# Design review: a minibinder for thymidylate kinase

The target is thymidylate kinase from Candidatus Jettenia.

Target sequence: MARQSLFICFIGIDGSGKSSQAQLLQKHLNASGIAAVYTWSRWEPYLLKPFIRRFKGLRTTPEAMASNIPNLQKKKRRLLRNPIVLWLWLNIALFDYYFQAKRRVFGLMNKNTIVICDRYLFDFMVDQAVNMGKKAEGLKHIFRLVLTRLFPLPDLLFILDVEPEKGYQRKQDGTRLEYLMERHELYRYYRHLPNATLIDANNSFDMVAHQITKRTMTFLKEQGIING

Starting binder: MDITIKEIFLFFFFLIVEFYFYFKYNKYPDDKEYDLFIEVYDYLKNIENFNISQIKFFFRLFLKIAKDDNDDKYRKEIKDYLKQ

This is the structural model for those sequences.
Amino acid sequence: MARQSLFICFIGIDGSGKSSQAQLLQKHLNASGIAAVYTWSRWEPYLLKPFIRRFKGLRTTPEAMASNIPNLQKKKRRLLRNPIVLWLWLNIALFDYYFQAKRRVFGLMNKNTIVICDRYLFDFMVDQAVNMGKKAEGLKHIFRLVLTRLFPLPDLLFILDVEPEKGYQRKQDGTRLEYLMERHELYRYYRHLPNATLIDANNSFDMVAHQITKRTMTFLKEQGIING
Amino acid sequence: MDITIKEIFLFFFFLIVEFYFYFKYNKYPDDKEYDLFIEVYDYLKNIENFNISQIKFFFRLFLKIAKDDNDDKYRKEIKDYLKQ
């Protein structure tokens, strides 16, 4: 069955250039007469927002907040050690995210438009694996859930791989280096997917953009969307 | 905001199936089992009405698949049902 829409996904740690590269690819495709739309699809808890805010939002002094950040992470991991609590959390979170992804991603899919998605299911899975205190096994566990398997998979997956230290310096938005380090190897795990391209984002912006454009155009030729 | 009542019911149904796999039988579904889950999901989503007998039929067979390592006949039973 011919696919009605093409779906390209960009993932990687903060500071890897995902958003800039995704928007540039959209611009290049549109300039070439190929309809493409950009969308951003990080899970933003809607159904769980009051609960998560109460769990995270300790209304205390700045000093107390700083001392409670490590304790909050320990509380998450302790609670998620219970297999039933973990299973329930993952399914509720996936349901919430599926609702959002249906609006932000699936709803944009049509026969004549390439959807370029900045963050997706893979980022959700990395975040949850870190919350579980697990690595690749956490990703495998989440991927096996039925609701995870209902998410459409991208036709192309670009993994922008940057050294955490360099990503940290590029962003300087208050994100801790340890946060980036925890996630870096998990994003690299996705390189084993058949539709994935691991891109060295330590290279210059223009070199990375060229590689992305080249891979995308090759794929579009293979799909018969453009002529050689 | 396009989630239908049928989709919510199917989510709940597969939530229960997953619970039995993970906690009663200590088994992660393999790729064949996930493919089968998606086929049943699509079947139930696409028919106008389904009844309790169909739900019990699928549930019973999914539990037999979860319990029995030699499960090819139960998979075939589901596949044959989906083709009618």
């Amino acid at each position: 069955m011919a696919r009605q829409s093409l779906f390209i996904c960009f993932i990687g740690i903060d500071g890897s250039g995902k958003s800039s590269q995704a928007q540039l690819l959209q611009k290049h495709l549109n300039a070439s007469g190929i309809a493409a739309v950009y969308t951003w699809s990080r899970w933003e808890p809607y159904l769980l927002k009051p609960f998560i805010r109460r769990f995270k939002g300790l209304r205390t002094t700045p000093e107390a907040m700083a001392s409670n950040i490590p304790n909050l992470q320990k509380k998450k991991r302790r609670l998620l050690r219970n297999p039933i609590v973990l299973w329930l959390w993952l399914n509720i979170a996936l349901f919430d995210y599926y609702f959002q992804a249906k609006r932000r991603v699936f709803g944009l899919m049509n026969k004549n438009t390439i959807v370029i998605c900045d963050r997706y299911l893979f980022d959700f899975m990395v975040d949850q694996a870190v919350n579980m205190g697990k690595k690749a096994e956490g990703l495998k566990h989440i991927f096996r859930l039925v609701l995870t398997r209902l998410f459409p998979l991208p036709d192309l997956l670009f993994i922008l791989d940057v050294e955490p230290e360099k990503g940290y310096q590029r962003k300087q938005d208050g994100t801790r280096l340890e946060y980036l380090m925890e996630r870096h190897e998990l994003y690299r795990y996705y390189r084993h997917l058949p539709n994935a391209t691991l891109i060295d984002a330590n290279n210059s912006f223009d070199m990375v953009a060229h590689q992305i454009t080249k891979r995308t155009m090759t794929f579009l030729k293979e799909q018969g969307i453009i002529n050689g | 905001m396009d989630i239908t009542i049928k989709e919510i019911f199917l989510f709940f149904f597969f939530l229960i199936v997953e619970f039995y796999f993970y906690f009663k039988y200590n088994k992660y579904p393999d790729d064949k089992e996930y493919d089968l889950f998606i086929e049943v999901y699509d079947y139930l989503k696409n028919i106008e009405n389904f009844n309790i007998s169909q739900i019990k039929f699928f549930f019973r067979l999914f539990l037999k698949i979860a319990k029995d390592d030699n499960d090819d006949k139960y998979r075939k039973e589901i596949k044959d049902y989906l083709k009618q």

Every structure and binding outcome here comes from computation, and none from experiment.

## Round 1: E to Y at position 18

In the starting design, the first parent, E18 of helix 1 lies against target W87, L145 and V146 and hydrogen-bonds to the V146 backbone. Following the swap to Y, the complex shows impaired predicted binding. No reliable pose emerges. The bulky ring may be unable to reproduce the backbone bond. The parent stays.

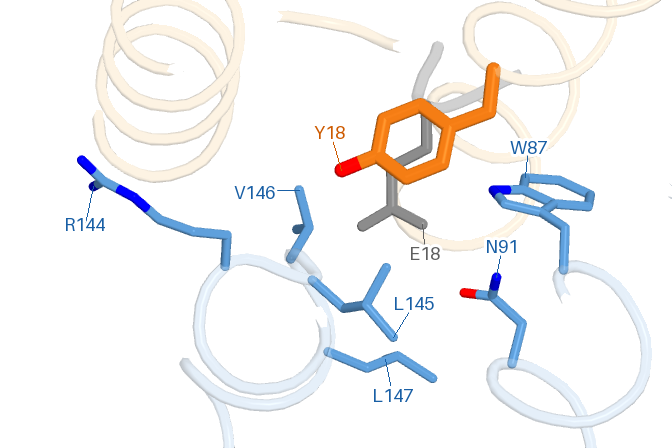
E to Y at position 18, with the old side chain gray, the new one orange and target residues, including W87, L145 and V146, blue. The close-ups each come from a single predicted structure, whose polar contacts are dashed; a bond that most other predictions lack is treated as absent in the text.

## Round 2: L to E at position 15

Binder L15, in helix 1, rests on target W87 and N91. If E is introduced here, binding is predicted to weaken. The variant cannot be placed with confidence and is dropped. Burying a charge against a tryptophan is a plausible cost.

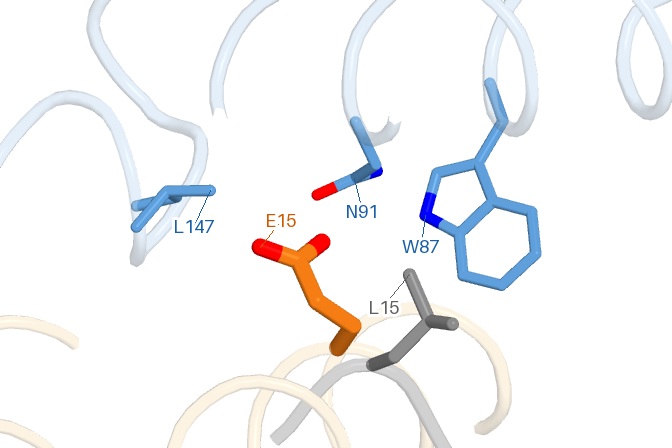
L to E at position 15, overlaid on the parent's pose beside target W87, N91 and L147.

## Round 3: F to L at position 23

F23, late in the binder's first helix, covers target P83, I84 and W87. With L installed, the design is expected to be an inferior binder. Its placement is uncertain, but leucine may be too small to span the patch the ring covers. F23 stays.

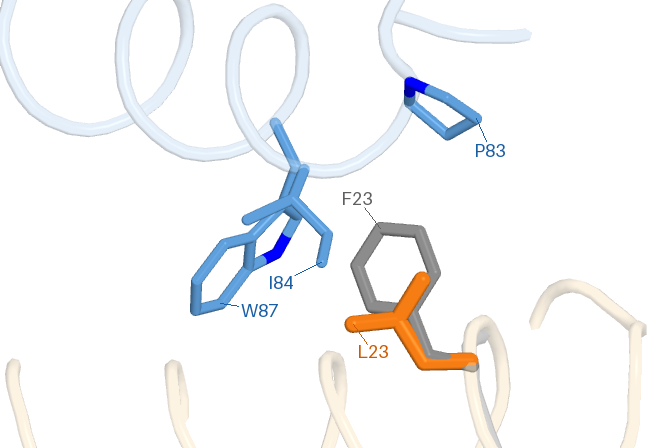
F to L at position 23, overlaid on the parent's pose beside target P83, I84 and W87.

## Round 4: E to A at position 18

This swap cuts binder E18, which touches target W87 and L145 and bonds to the V146 backbone, down to a methyl group. The variant shows a loss of predicted affinity and has no dependable pose. Since both a large and a small replacement fall short, glutamate's hydrogen bond probably matters. The parent is kept.

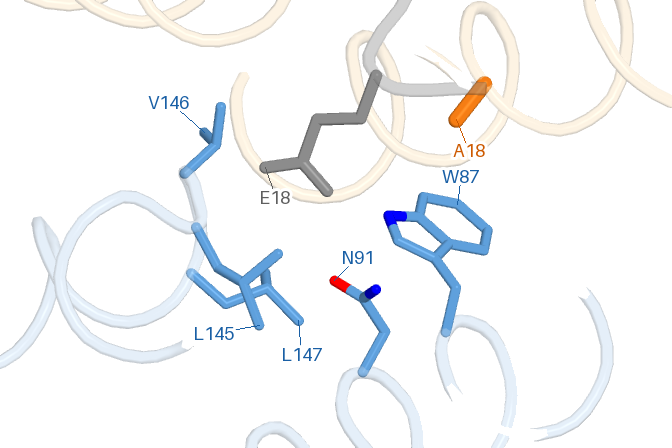
E to A at position 18, near target W87, L145 and V146.

## Round 5: I to V at position 3, F to Y at position 11

In helix 1, binder I3 touches target F95 and F99, while binder F11 meets target N91, F95 and L147. Following both swaps, modelled binding is impaired, and the parent stands. No trustworthy pose shows whether the shorter branch or the added hydroxyl is responsible.

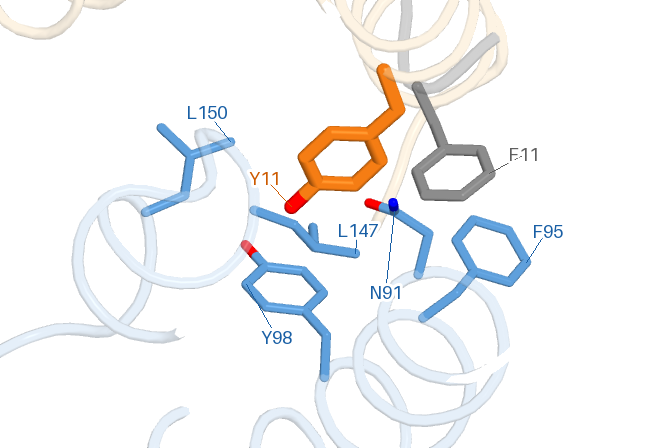
F to Y at position 11, near target N91, F95 and L147.

## Round 6: L to I at position 15, E to A at position 18, Y to F at position 41

Binder L15 contacts target W87 and N91, binder E18 bonds to the target's V146 backbone, and Y41 in binder helix 2 leans on target L150. If these swaps are introduced together, binding is expected to weaken. The arrangement of the complex is unresolved. A18 is already unfavorable alone and could explain the loss, so the other swaps remain unjudged. None is kept.

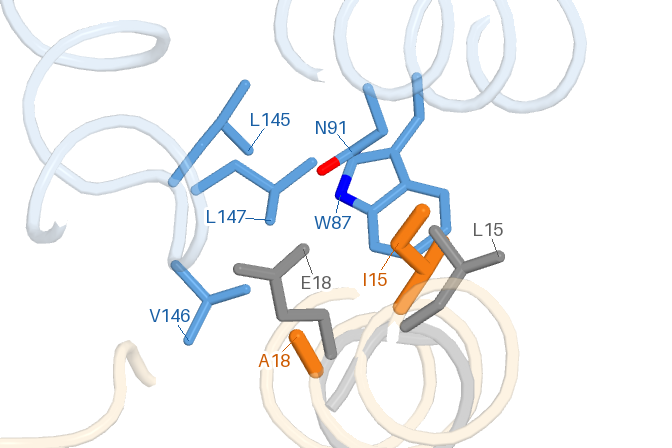
L to I at position 15 and E to A at position 18, near target W87, N91 and V146.

## Round 7: D to Y at position 2, F to L at position 23

Binder D2, in the opening loop, makes a backbone hydrogen bond to target K102, and binder F23 covers target P83, I84 and W87. With both swaps installed, the design is predicted to bind less well and is set aside. It finds no convincing pose. Y2 evidently does not rescue L23, which also loses on its own.

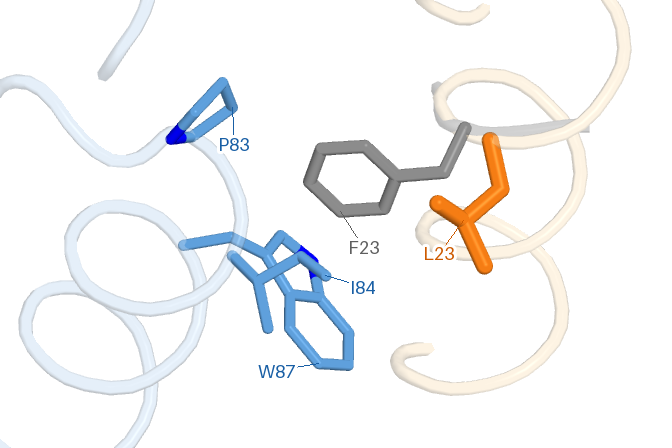
F to L at position 23, laid onto the parent's pose with target P83, I84 and W87.

## Round 8: D to S at position 2, E to R at position 7, E to W at position 18

Binder D2 and E7 both engage target K102, through a backbone hydrogen bond and a salt bridge respectively, while binder E18 holds the target's V146 backbone. The triple variant loses predicted affinity and cannot be positioned reliably. Arginine could repel the lysine, and tryptophan lacks glutamate's acceptor oxygens, but neither effect is isolated. The parent continues.

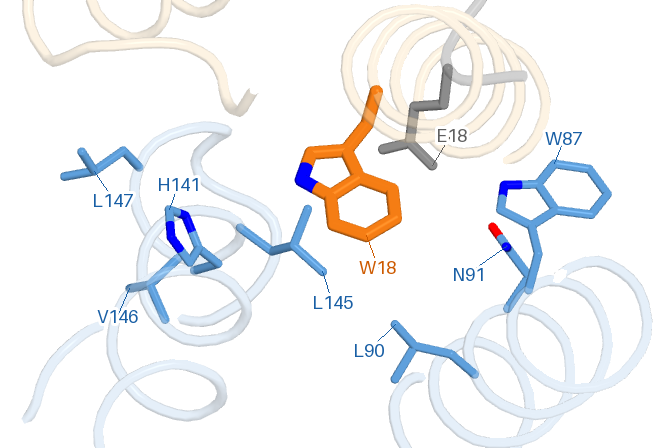
E to W at position 18, near target W87, H141, L145 and V146.

## Round 9: F to Y at position 14, E to Q at position 18, F to D at position 23

Binder F14 and E18 both contact target V146, and binder F23 sits on target P83, I84 and W87. Following these swaps, the complex shows poorer computed binding and no settled pose. Aspartate on a nonpolar patch is a likely liability, though the other swaps may contribute. All are discarded.

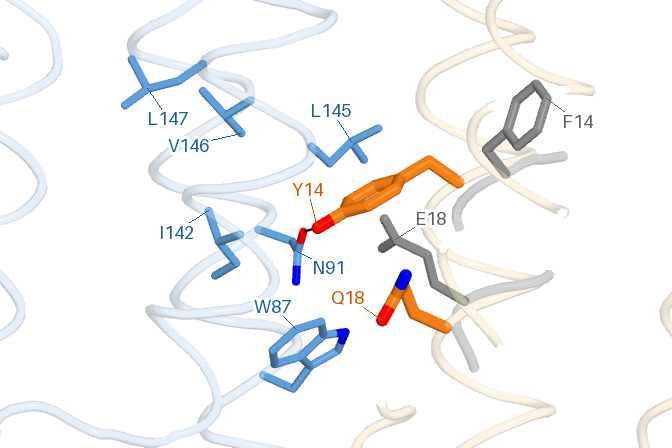
F to Y at position 14 and E to Q at position 18, near target W87, L145 and V146.

## Round 10: F to L at position 14

Binder F14, midway along helix 1, presses on target V146. If L is introduced, binding is predicted to improve, and this variant becomes the parent.

L14 still meets V146. Elsewhere, binder I8, F11 and L15 gain contact with target F95, Y98 and L147 respectively, while binder E18 loses its packing against target W87. The smaller hydrophobic side chain may let the helix settle more snugly.

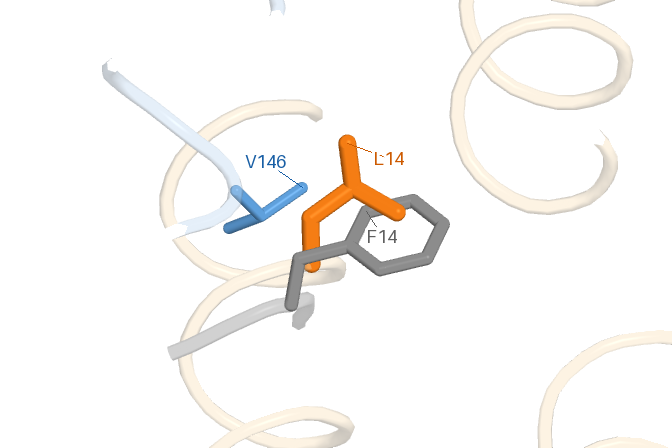
F to L at position 14, beside target V146.

## Round 11: E to D at position 7, E to L at position 18

In the new parent, E7 pairs with target K102, and E18 hydrogen-bonds to target W87 and the V146 backbone. With D and L installed, the design is expected to be a far inferior binder, and it has no credible pose. Leucine cannot make those hydrogen bonds, and aspartate may be too short for the salt bridge. Both glutamates stay.

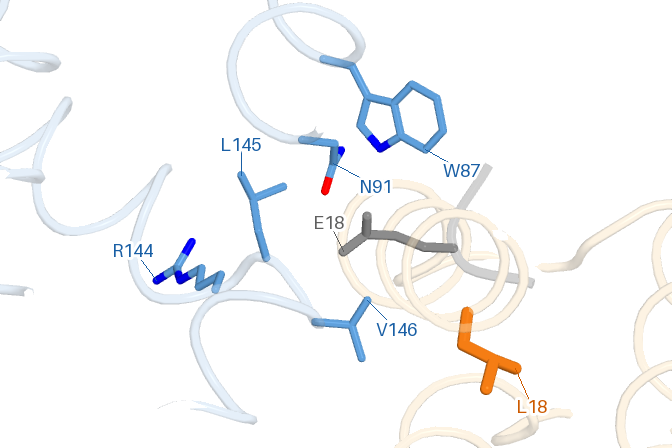
E to L at position 18, overlaid on the parent's pose near target W87, L145 and V146.

## Round 12: I to V at position 38, Y to V at position 41

In helix 2, binder I38 touches target R149 and L150, and binder Y41 also meets L150. The double variant has lower predicted affinity and is dropped.

V38 only grazes R149, and V41 makes no lasting contact. Binder E18 and Y28 gain hydrogen bonds to target N91 and H141 respectively, but binder I8 leaves target F95. The valines seem too short to cover L150.

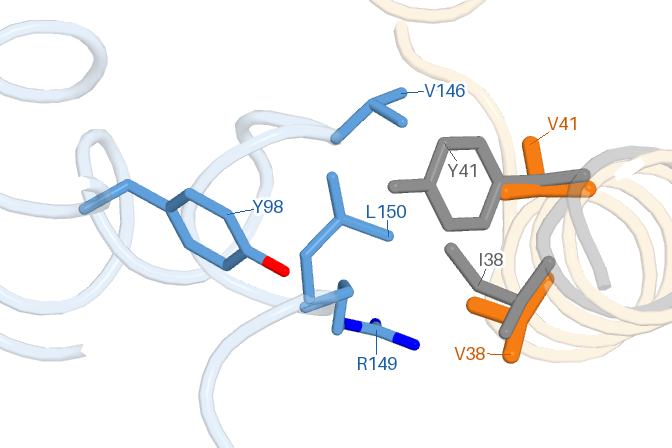
I to V at position 38 and Y to V at position 41, near target R149 and L150.

## Round 13: I to Y at position 3, F to L at position 11, Y to E at position 34

Binder I3 touches target F99, and binder F11 sits among target F95, Y98, L147 and L150. Y34, in binder helix 2, bonds to the target's R144 backbone and lies across R144, L145, V146 and R149. Following the swaps, predicted binding is impaired, so the parent stays.

Y3 has no stable contact, and L11 trades L150 for F99. E34 forms a salt bridge with R149 but gives up tyrosine's other contacts. The new charge pair may not repay the lost packing.

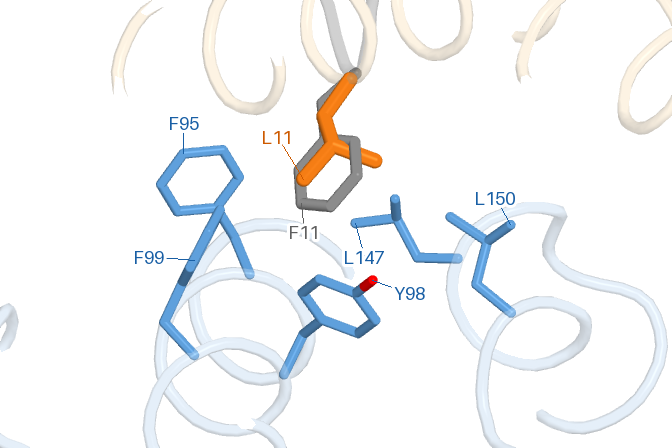
F to L at position 11, among target F95, Y98, F99, L147 and L150.

## Round 14: I to V at position 3, F to M at position 11

Binder I3 rests on target F99, and binder F11 on target F95, Y98, L147 and L150. If V and M are introduced, modelled binding weakens sharply, and neither is kept. There is no reliable pose to explain so large a drop. V3 also appears in round 5, but never alone.

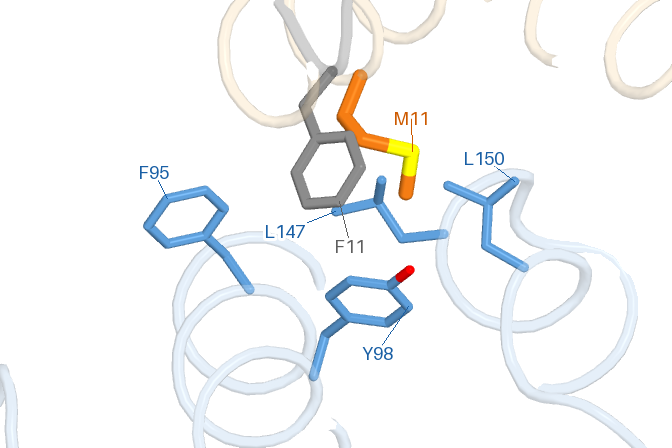
F to M at position 11, overlaid on the parent's pose near target F95, Y98, L147 and L150.

## Round 15: F to N at position 11, Y to R at position 41

Binder F11 and Y41 approach target L150 from different helices, and F11 also touches target F95, Y98 and L147. With N and R installed, the design is predicted to be a superior binder and becomes the parent.

N11 retains F95 and L147. R41 keeps L150 and adds a hydrogen bond to Y98. Binder E7 now bonds to Y98 too, and both it and binder I8 reach target F99. Removing the ring at 11 may make room for polar partners around Y98, though neither swap can be credited separately.

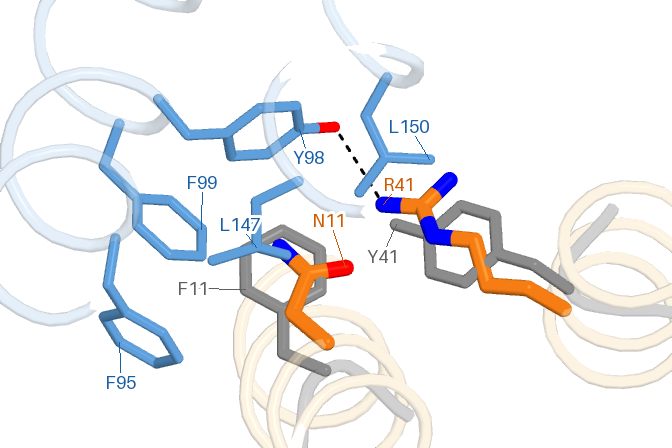
F to N at position 11 and Y to R at position 41, near target F95, Y98 and L150.

## Round 16: L to F at position 14, D to N at position 35, R to K at position 41

Binder L14 meets target V146. In helix 2, binder D35 brushes target R149, and binder R41 engages target Y98 and L150. This variant suffers a large loss of predicted affinity, with no well-defined pose. Restoring F14 plausibly undoes the gain of round 10, and lysine may not reproduce arginine's hydrogen bond. The parent is unchanged.

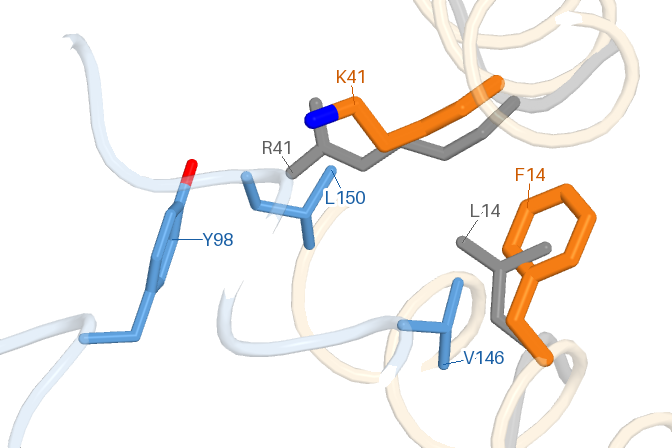
L to F at position 14 and R to K at position 41, overlaid on the parent's pose near target Y98, V146 and L150.

## Round 17: Y to R at position 22, D to S at position 30, Y to L at position 34

Binder Y22, in helix 1, lies on target W87 and L145, while D30 in the binder's loop has no persistent partner. Binder Y34 contacts target R144, V146 and R149 and bonds to the R144 backbone. Following these swaps, the complex shows improved predicted binding, and all are carried into the new parent.

R22 only skims target W87, H141 and L145, and S30 still has no regular contact. L34 keeps tyrosine's packing partners without its hydrogen bond. These contacts do not explain the gain.

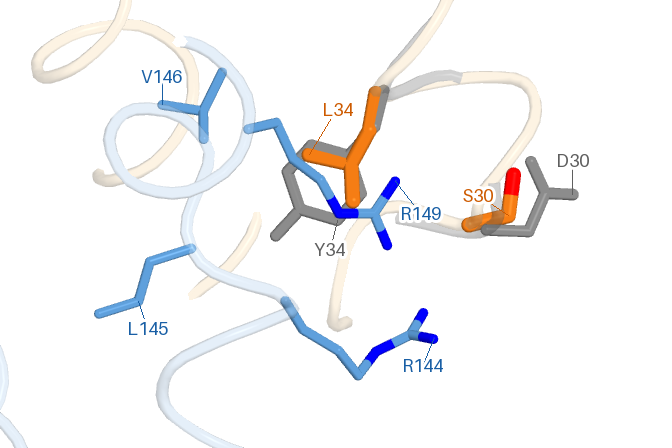
Y to L at position 34 and D to S at position 30, with target R144, V146 and R149.

## Round 18: E to Y at position 7

Binder E7 lies against target Y98, F99 and K102, hydrogen-bonding to Y98 and forming a salt bridge with K102. If Y is introduced, binding is predicted to weaken greatly, so E7 stays. Y7 still touches F99 and K102 but loses both polar links, which suggests that packing alone cannot replace them.

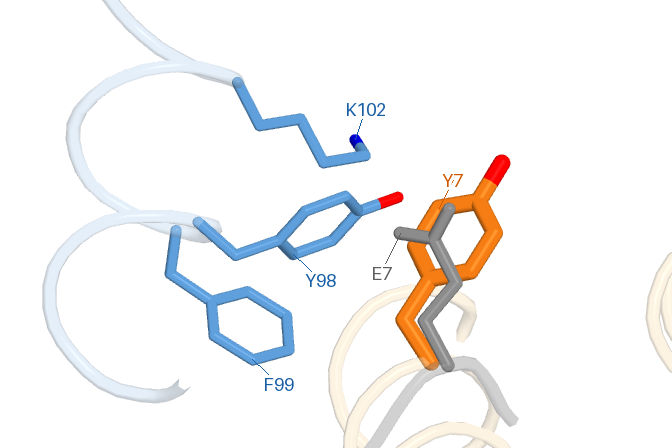
E to Y at position 7, beside target Y98, F99 and K102.

## The resulting design

The best design is the parent from round 17, predicted to bind far better than the start. It carries N11, L14, R22, S30, L34 and R41.

Final binder: MDITIKEIFLNFFLLIVEFYFRFKYNKYPSDKELDLFIEVRDYLKNIENFNISQIKFFFRLFLKIAKDDNDDKYRKEIKDYLKQ

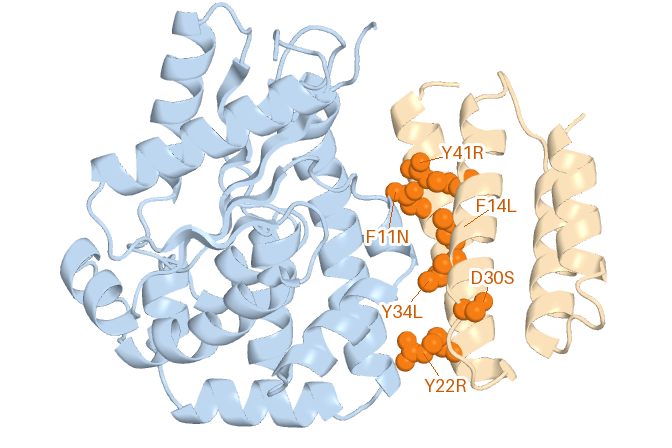
The whole final complex, with the target pale blue, the binder pale orange and side chains that differ from the start as orange spheres.

## What this target wants

The predictions favor a largely hydrophobic face anchored by glutamates in helix 1. Binder E7 engages target Y98 and K102, and binder E18 engages target W87 and the V146 backbone. Every variant that replaces either fares worse.

Around these anchors, the predictions prefer leucine to phenylalanine at binder position 14 against target V146, leucine at 15 against target W87, and phenylalanine at 23 over target P83, I84 and W87. In helix 2, they favor side chains long enough to reach target L150, as binder I38 and R41 do. N11 with R41, and R22 with S30 and L34, are supported only as sets.

The changes to avoid, on these predictions, are an acid at position 15, a smaller side chain at 23, valines at both 38 and 41, and any trade of the anchoring glutamates for hydrophobic bulk.